Student: The target is a nucleotidyltransferase family protein from Ectobacillus: MTDNEELFKKLQERAMDIKQFNVEQLGIFGSFARGDATETSDIDILVKFNDGHKKFKSYMGLKFYLEGLLGREVDLVTSESIRKEIQPHIKEDIRYVQGL

The starting nanobody, numbered sequentially along its chain, is: QVQLQESGGGLVQAGGSLRLSCAGSGRIISGYAMAWFRQAPGKEREFVSSIESDDDATVYRDSVKGRFTIARDNAANAVYLQMNSLKPEDTAVYYCAALDYVRRKFYWGQGTQVTVSS

Predicted structure:
Amino acid sequence: MTDNEELFKKLQERAMDIKQFNVEQLGIFGSFARGDATETSDIDILVKFNDGHKKFKSYMGLKFYLEGLLGREVDLVTSESIRKEIQPHIKEDIRYVQGL
Amino acid sequence: QVQLQESGGGLVQAGGSLRLSCAGSGRIISGYAMAWFRQAPGKEREFVSSIESDDDATVYRDSVKGRFTIARDNAANAVYLQMNSLKPEDTAVYYCAALDYVRRKFYWGQGTQVTVSS
């Protein structure tokens, strides 16, 4: 089982827990989505919160939850940040978690 | 990088009030979501309240709703926590925190002790 397939399986298994952070969409991008992650790579995750729920608690709660679940540092990027600083290449790499 | 300094802690009797301040330096904190956390001895640090940068929307831990108020003062480059109707269970070190969603940077302050006696 590849690292990125294991990653997606873990996230999909915990979809109900993830939804408790008011998550509308969750996607993997960067090295884990491309399949070239190393043992020291952070996991790049894009999140879209439900309208009006981009809040400190939800962001930090989700970040800490995902880091505990995945055993790695998570670089959690909001959908709003994508529009302001994003290279177009991230949209090409992103893979969304199903069941959210 | 931003540096955060809390002040306003102290000893107060149950039912009393305190106002905590968190001053930012190094950068203007008006662009950051700001929060207060607290940690009692032997317990994990827990969320207390937050205020967002874009619309000043606030969130409160259920146990402090109606008693605590978070407020931002951009002119002073600070955030405050007004704590009313204090209870012994509010005793903790209170930490200010700042979050930049765009740069994904998170900063803690040094903490200020709040002690509520019966």

All structures and binding outcomes here are computed rather than measured.

The first step combines p.Ile28Thr, p.Ala33Leu, p.Ser53Pro and p.Val102Arg. Binder Ala33 grazes target Phe56 and Val102 rests against target Glu85, while the other two make no lasting contact. Do these swaps reduce binding?

Tutor: Yes, predicted binding falls sharply. No reliable bound arrangement emerges, so contacts cannot tell us which swap is responsible.

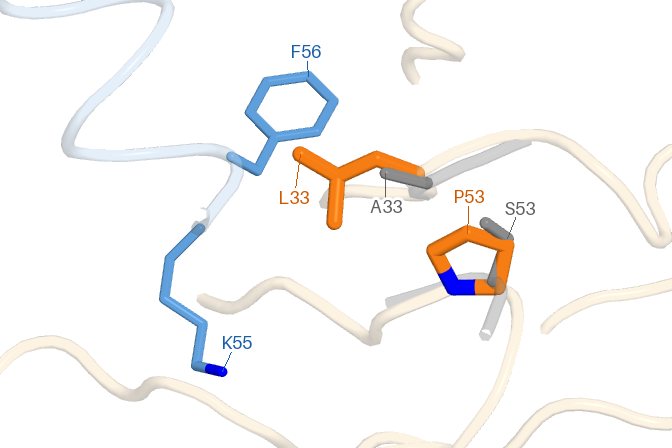
Swaps p.Ala33Leu and p.Ser53Pro are overlaid on the parent pose, with old side chains gray, new ones orange, and target Lys55 and Phe56 blue. The close-ups each come from a single predicted structure, whose polar contacts are dashed; the discussion ignores those that don't recur across predictions.

Student: Next come p.Ala33Thr, p.Met34Phe, p.Ser50Gly and p.Glu52Asp. Binder Ala33 and Met34 skim target Phe56, Ser50 packs against it, and Glu52 hydrogen-bonds to its backbone while touching target Lys55. Does binding survive intact?

Tutor: No, it is predicted to weaken greatly, with no dependable pose. The shorter aspartate may miss that backbone bond, though nothing isolates its effect.

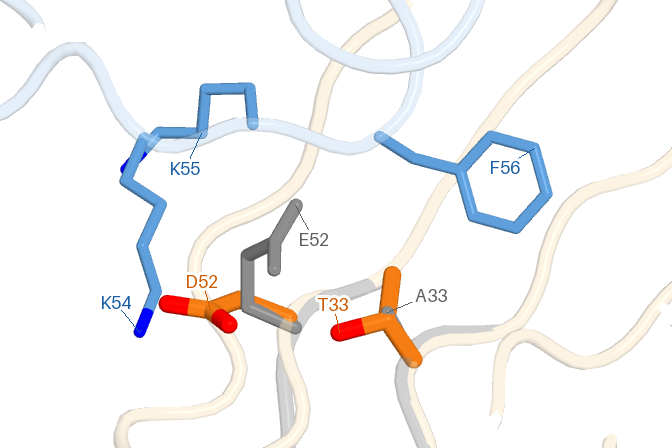
Swaps p.Glu52Asp and p.Ala33Thr are overlaid on the parent pose beside target Lys54, Lys55 and Phe56.

Student: Binder Ala97, at the base of CDR3, just brushes target Phe56. How would you rate p.Ala97Asn?

Tutor: Harmful, most likely. Asn97 now presses on target Phe56, but binder Phe106 loses its contact with that ring. A larger, polar residue may disturb the hydrophobic packing here.

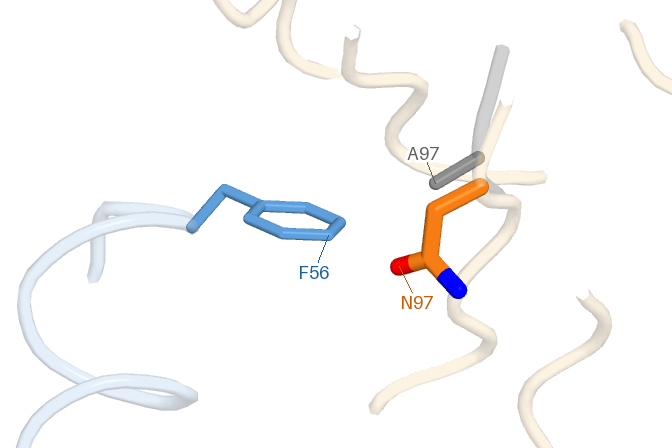
Swap p.Ala97Asn appears beside target Phe56.

Student: Consider p.Ser50Pro, p.Asp55Ser, p.Leu99Val and p.Phe106Tyr. Binder Ser50, Leu99 and Phe106 meet target Phe56, the latter two also reach target Met60, and Leu99 touches target Tyr59. Binder Asp55 has no regular partner. Which way does affinity shift?

Tutor: Downward; predicted affinity drops steeply, and the binder's placement becomes uncertain. Altering three neighbors of target Phe56 together plausibly spoils the fit around it.

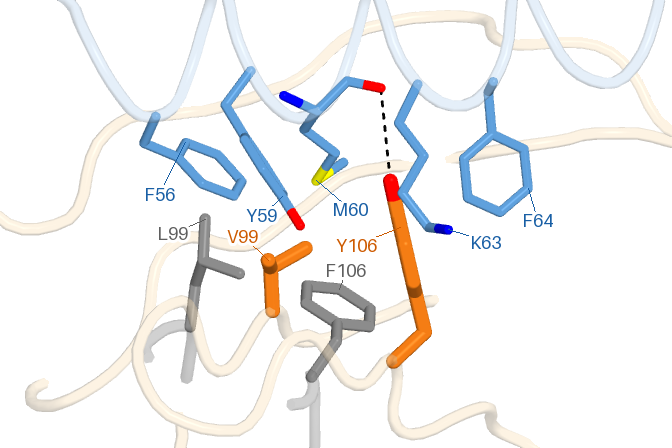
Swaps p.Phe106Tyr and p.Leu99Val appear with target Phe56, Tyr59, Met60, Lys63 and Phe64.

Student: Now take p.Ala33Leu, p.Ala97Gln, p.Tyr101Asn and p.Arg104Lys. Both alanines graze target Phe56. Binder Tyr101 lies against target Lys54 and Tyr59, hydrogen-bonds to the target Phe56 backbone, and uses its own backbone to bond target Ser81. Binder Arg104 salt-bridges target Asp75 and touches target Val77. Is binding reduced?

Tutor: Yes, severely in the prediction, leaving no trustworthy pose. Asparagine probably cannot replace the tyrosine's ring and reach, although the other swaps may contribute.

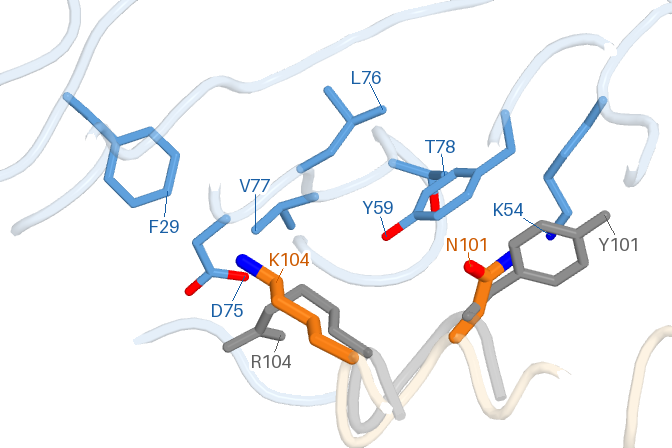
Swaps p.Tyr101Asn and p.Arg104Lys are overlaid on the parent pose near target Lys54, Tyr59, Asp75 and Val77.

Student: Binder Gly31, in CDR1, has no steady hold on the target. Does binding survive p.Gly31Thr?

Tutor: Yes, predicted binding is essentially intact. Thr31 makes no lasting contact either, which may explain the tolerance. The swap is not kept.

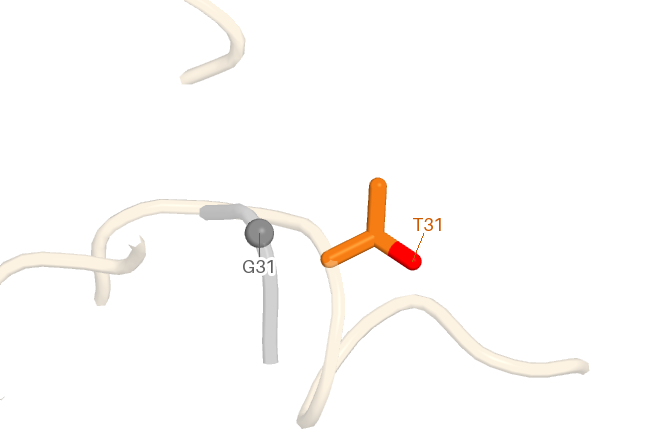
Swap p.Gly31Thr is shown, with no target residue near enough to draw.

Student: Rate p.Ser50Gly, p.Ala98Lys, p.Tyr101Ile and p.Val102Leu together. Binder Ser50 touches target Phe56, Ala98 skims it, and Val102 meets target Glu85. Binder Tyr101 engages target Lys54, Phe56, Tyr59 and Ser81.

Tutor: Very harmful, most likely, and no convincing complex is modelled. Isoleucine is hydrophobic but lacks tyrosine's hydrogen-bonding hydroxyl, one possible cause among several.

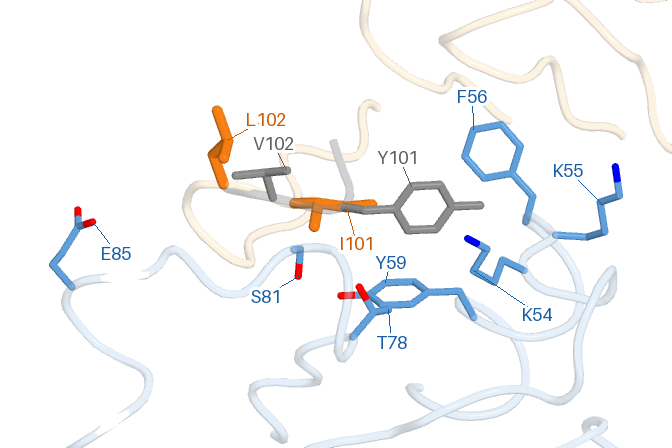
Swaps p.Tyr101Ile and p.Val102Leu appear with target Lys54, Phe56, Tyr59, Ser81 and Glu85.

Student: Binder Ala57, in CDR2, hardly reaches target Lys55. In which direction does p.Ala57Trp move affinity?

Tutor: Neither; affinity is likely about unchanged. Trp57 leans on target His53, binder Val59 gains target Lys54, and binder Tyr101 trades target Lys54 for Lys55. These contacts seem to bring no net benefit, so the starting design remains the parent sequence.

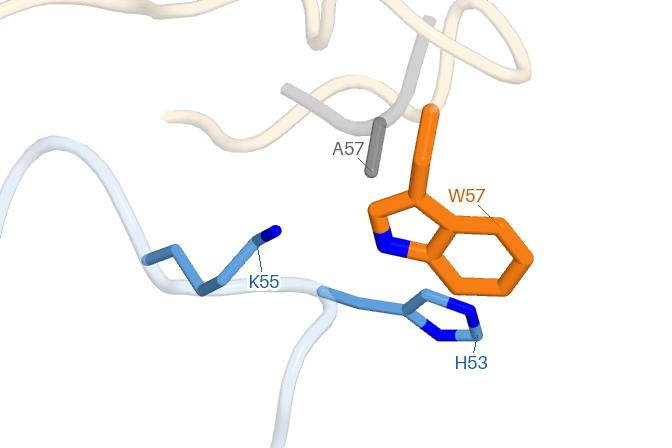
Swap p.Ala57Trp appears beside target His53 and Lys55.

Student: Next are p.Ala35Val, p.Glu52Ile, p.Val59Glu and p.Tyr101Asp. Binder Ala35 sits against target Phe56, whose backbone bonds to binder Glu52 and Tyr101. Binder Glu52 and Val59 touch target Lys55. Do these reduce binding?

Tutor: Yes, a large loss is predicted, with no settled pose. Isoleucine cannot make the glutamate's hydrogen bond, and aspartate is far shorter than tyrosine, so both links to that backbone may fail.

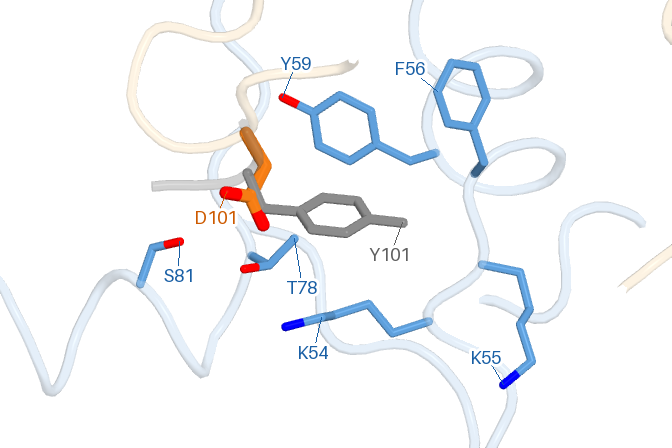
Swap p.Tyr101Asp is overlaid on the parent pose near target Lys54, Phe56, Tyr59 and Ser81.

Student: Take p.Glu52Leu, p.Asp55Ser, p.Leu99Glu and p.Tyr101Gln. Binder Glu52 and Tyr101 supply those same backbone bonds, Asp55 lacks a steady contact, and Leu99 covers target Phe56, Tyr59 and Met60. Does binding survive?

Tutor: No, modelled binding weakens drastically, and the pose is unresolved. Besides endangering the hydrogen bonds, this step would put a charge against a hydrophobic patch, which is probably costly.

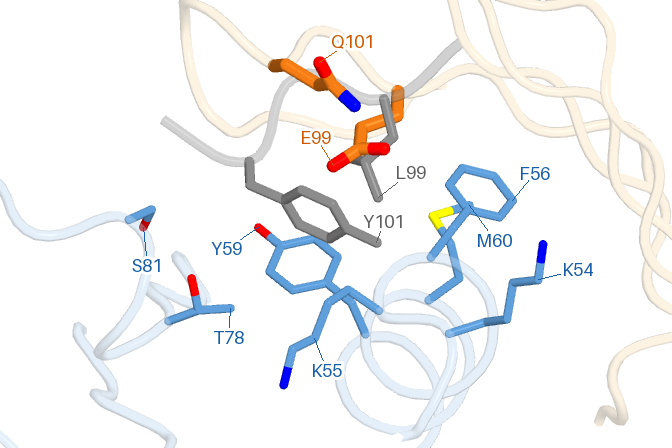
Swaps p.Leu99Glu and p.Tyr101Gln appear with target Lys54, Phe56, Tyr59 and Met60.

Student: Binder Arg104, in CDR3, pairs with Asp75 and touches Val77 on a target strand. How does p.Arg104Pro rate?

Tutor: Harmful, most likely, with no reliable placement. Proline cannot form the salt bridge and also constrains the loop's backbone; either could matter.

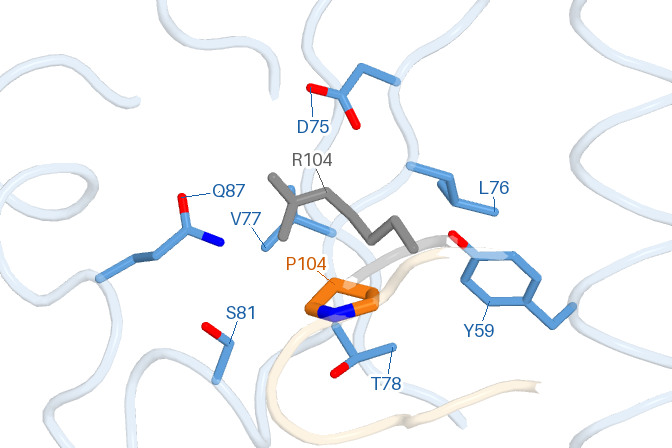
Swap p.Arg104Pro appears with target Tyr59, Asp75, Leu76 and Val77.

Student: Now come p.Ala57Ser, p.Val102Glu, p.Arg103Lys and p.Lys105Gln. Binder Ala57 grazes target Lys55, Val102 meets target Glu85, and the other two have no regular partners. Which way does affinity go?

Tutor: Neither way; expected affinity stays similar. Ser57 hydrogen-bonds to target Lys55, and Glu102 rests on target Ser81. The effects may be small or may cancel, and none of these swaps is carried forward.

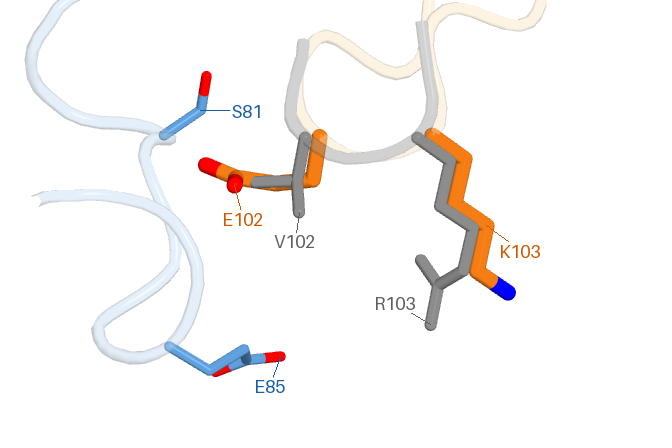
Swaps p.Val102Glu and p.Arg103Lys appear with target Ser81 and Glu85.

Student: Binder Asp56, in CDR2, makes no sustained target contact. Does p.Asp56Gly reduce binding?

Tutor: No, it increases predicted binding. Gly56 has no steady contact either, but neighboring Ala57 now settles against target Lys55. Glycine's flexibility may let the loop fit more closely. This swap joins the parent sequence.

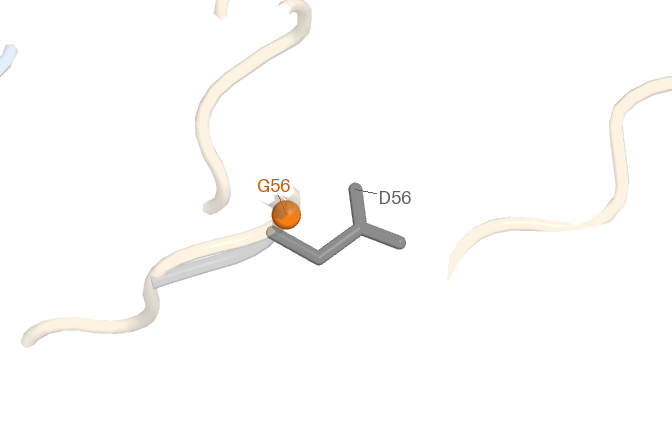
Swap p.Asp56Gly is shown, with no target residue within drawing range.

Student: Consider p.Ala35His, p.Asp54Gly, p.Leu99Ile and p.Tyr101Gln. Binder Ala35 and Leu99 flank target Phe56, Tyr101 bonds to its backbone, and Asp54 brushes target Lys54. Does binding come through intact?

Tutor: No, it is predicted to fall far below the new parent sequence, without a credible pose. Histidine could crowd target Phe56, and glutamine gives up the tyrosine ring, but their effects cannot be separated.

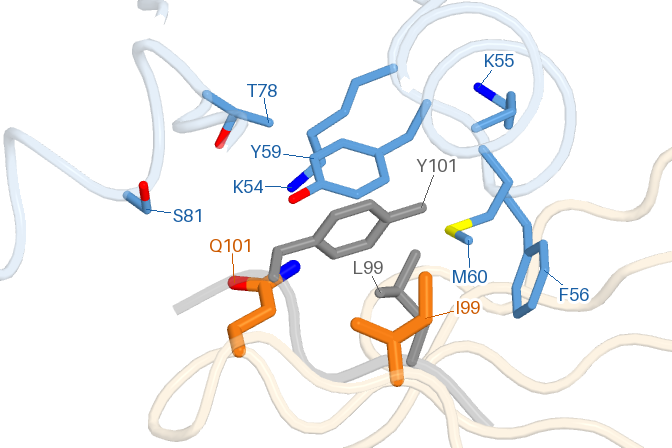
Swaps p.Tyr101Gln and p.Leu99Ile are overlaid on the parent pose near target Lys54, Phe56, Tyr59 and Met60.

Student: Rate p.Ile28Ser, p.Tyr32Leu, p.Ala57Ser and p.Val102Asp. The two CDR1 residues lack steady contacts, binder Ala57 rests on target Lys55, and Val102 now only skims target Ser81.

Tutor: Strongly beneficial, most likely, and all four enter the parent sequence. Ser57 hydrogen-bonds to target Lys55, and Asp102 to target Ser81. Binder Phe37 gains target Met60, and binder Phe106 gains target Tyr59 and Lys63. Meanwhile, binder Ser50 eases off target Phe56, and binder Leu99 off target Met60.

The Ser57 bond also appears alongside Glu102 without a net gain, so the shorter aspartate may suit target Ser81 better. However, Gly56 and the accompanying swaps differ too, so no single swap earns the credit.

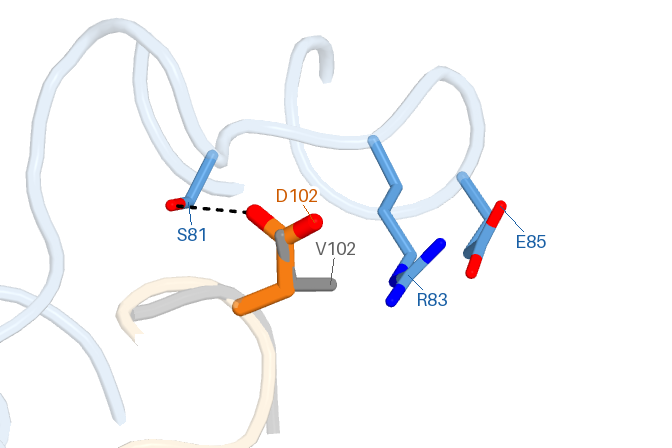
Swap p.Val102Asp appears with target Ser81, Arg83 and Glu85.

Student: Binder Arg104 still salt-bridges target Asp75 and touches target Val77. Where does p.Arg104Val send affinity?

Tutor: Downward; predicted affinity drops a long way. Val104 nestles against target Leu76 and Val77, but the salt bridge is gone, as is one between binder Asp54 and target Lys54. Target Phe56 gains binder Ala33 and Ser50 but loses Ala97, and binder Trp108 leaves target Met60. Together with the proline result, this suggests that nonpolar packing cannot replace the charge pair.

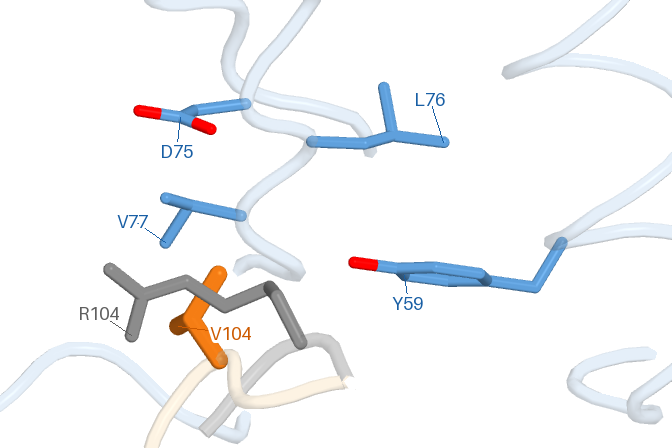
Swap p.Arg104Val appears with target Tyr59, Asp75, Leu76 and Val77.

Student: Take p.Ser50Thr, p.Asp55Gly, p.Ser57Phe and p.Leu99Ile. Binder Ser50 grazes target Phe56, Asp55 has no steady partner, Ser57 bonds to target Lys55, and Leu99 contacts target Phe56 and Tyr59. Do these reduce binding?

Tutor: Yes, computed binding falls heavily, with no clear pose. Phenylalanine cannot keep the serine's hydrogen bond, and side chains that branch near the backbone may fit poorly around target Phe56. The parent sequence stands.

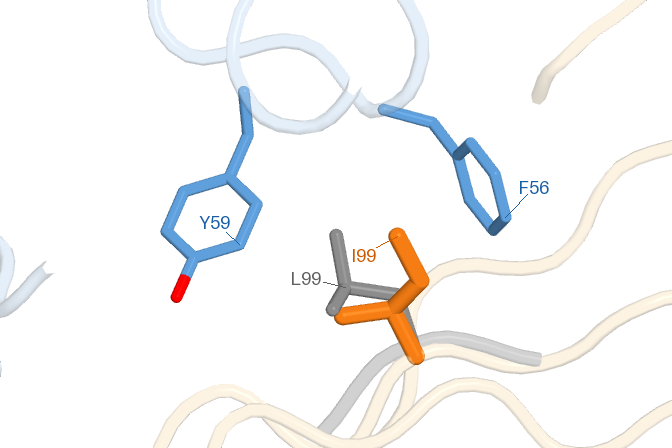
Swap p.Leu99Ile is overlaid on the parent pose beside target Phe56 and Tyr59.

Student: Which design comes out best overall?

Tutor: The one carrying p.Ile28Ser, p.Tyr32Leu, p.Asp56Gly, p.Ala57Ser and p.Val102Asp. It is predicted to bind far better than the start, with a confidently modelled interface: QVQLQESGGGLVQAGGSLRLSCAGSGRSISGLAMAWFRQAPGKEREFVSSIESDDGSTVYRDSVKGRFTIARDNAANAVYLQMNSLKPEDTAVYYCAALDYDRRKFYWGQGTQVTVSS

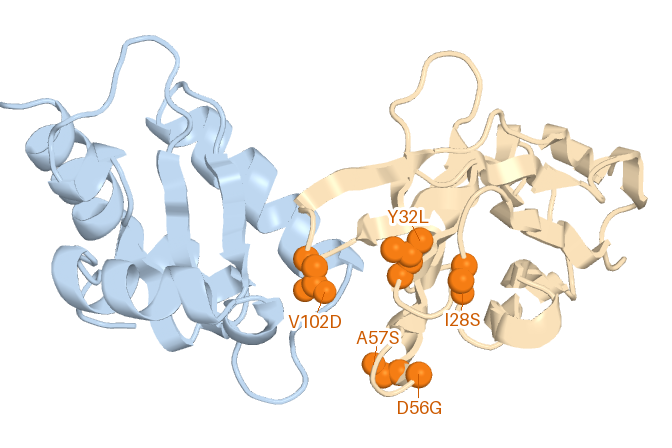
The whole final complex shows the target in pale blue and the binder in pale orange, with side chains that differ from the start as orange spheres.

Student: So what does this target want from a binder?

Tutor: The predictions favor hydrophobic cover for the target helix bearing Phe56, Tyr59 and Met60. The binder supplies small Ala35 and Ala97 alongside larger Phe37, Leu99, Phe106 and Trp108, while its Phe47 and Val59 rest on target Lys57 and Lys55, respectively.

They also favor polar partners around that patch. Binder Glu52 and Tyr101 have the reach to hydrogen-bond to the target Phe56 backbone, and binder Arg104 offers a positive charge to target Asp75. The binder's short Asp54, Ser57 and Asp102 pair with target Lys54, Lys55 and Ser81, and glycine suits binder position 56.

The predictions disfavor asparagine at binder position 97 and valine or proline at 104. Every step replacing binder Glu52, Leu99 or Tyr101 also fares much worse, so these are best preserved, although each is only ever changed alongside other residues.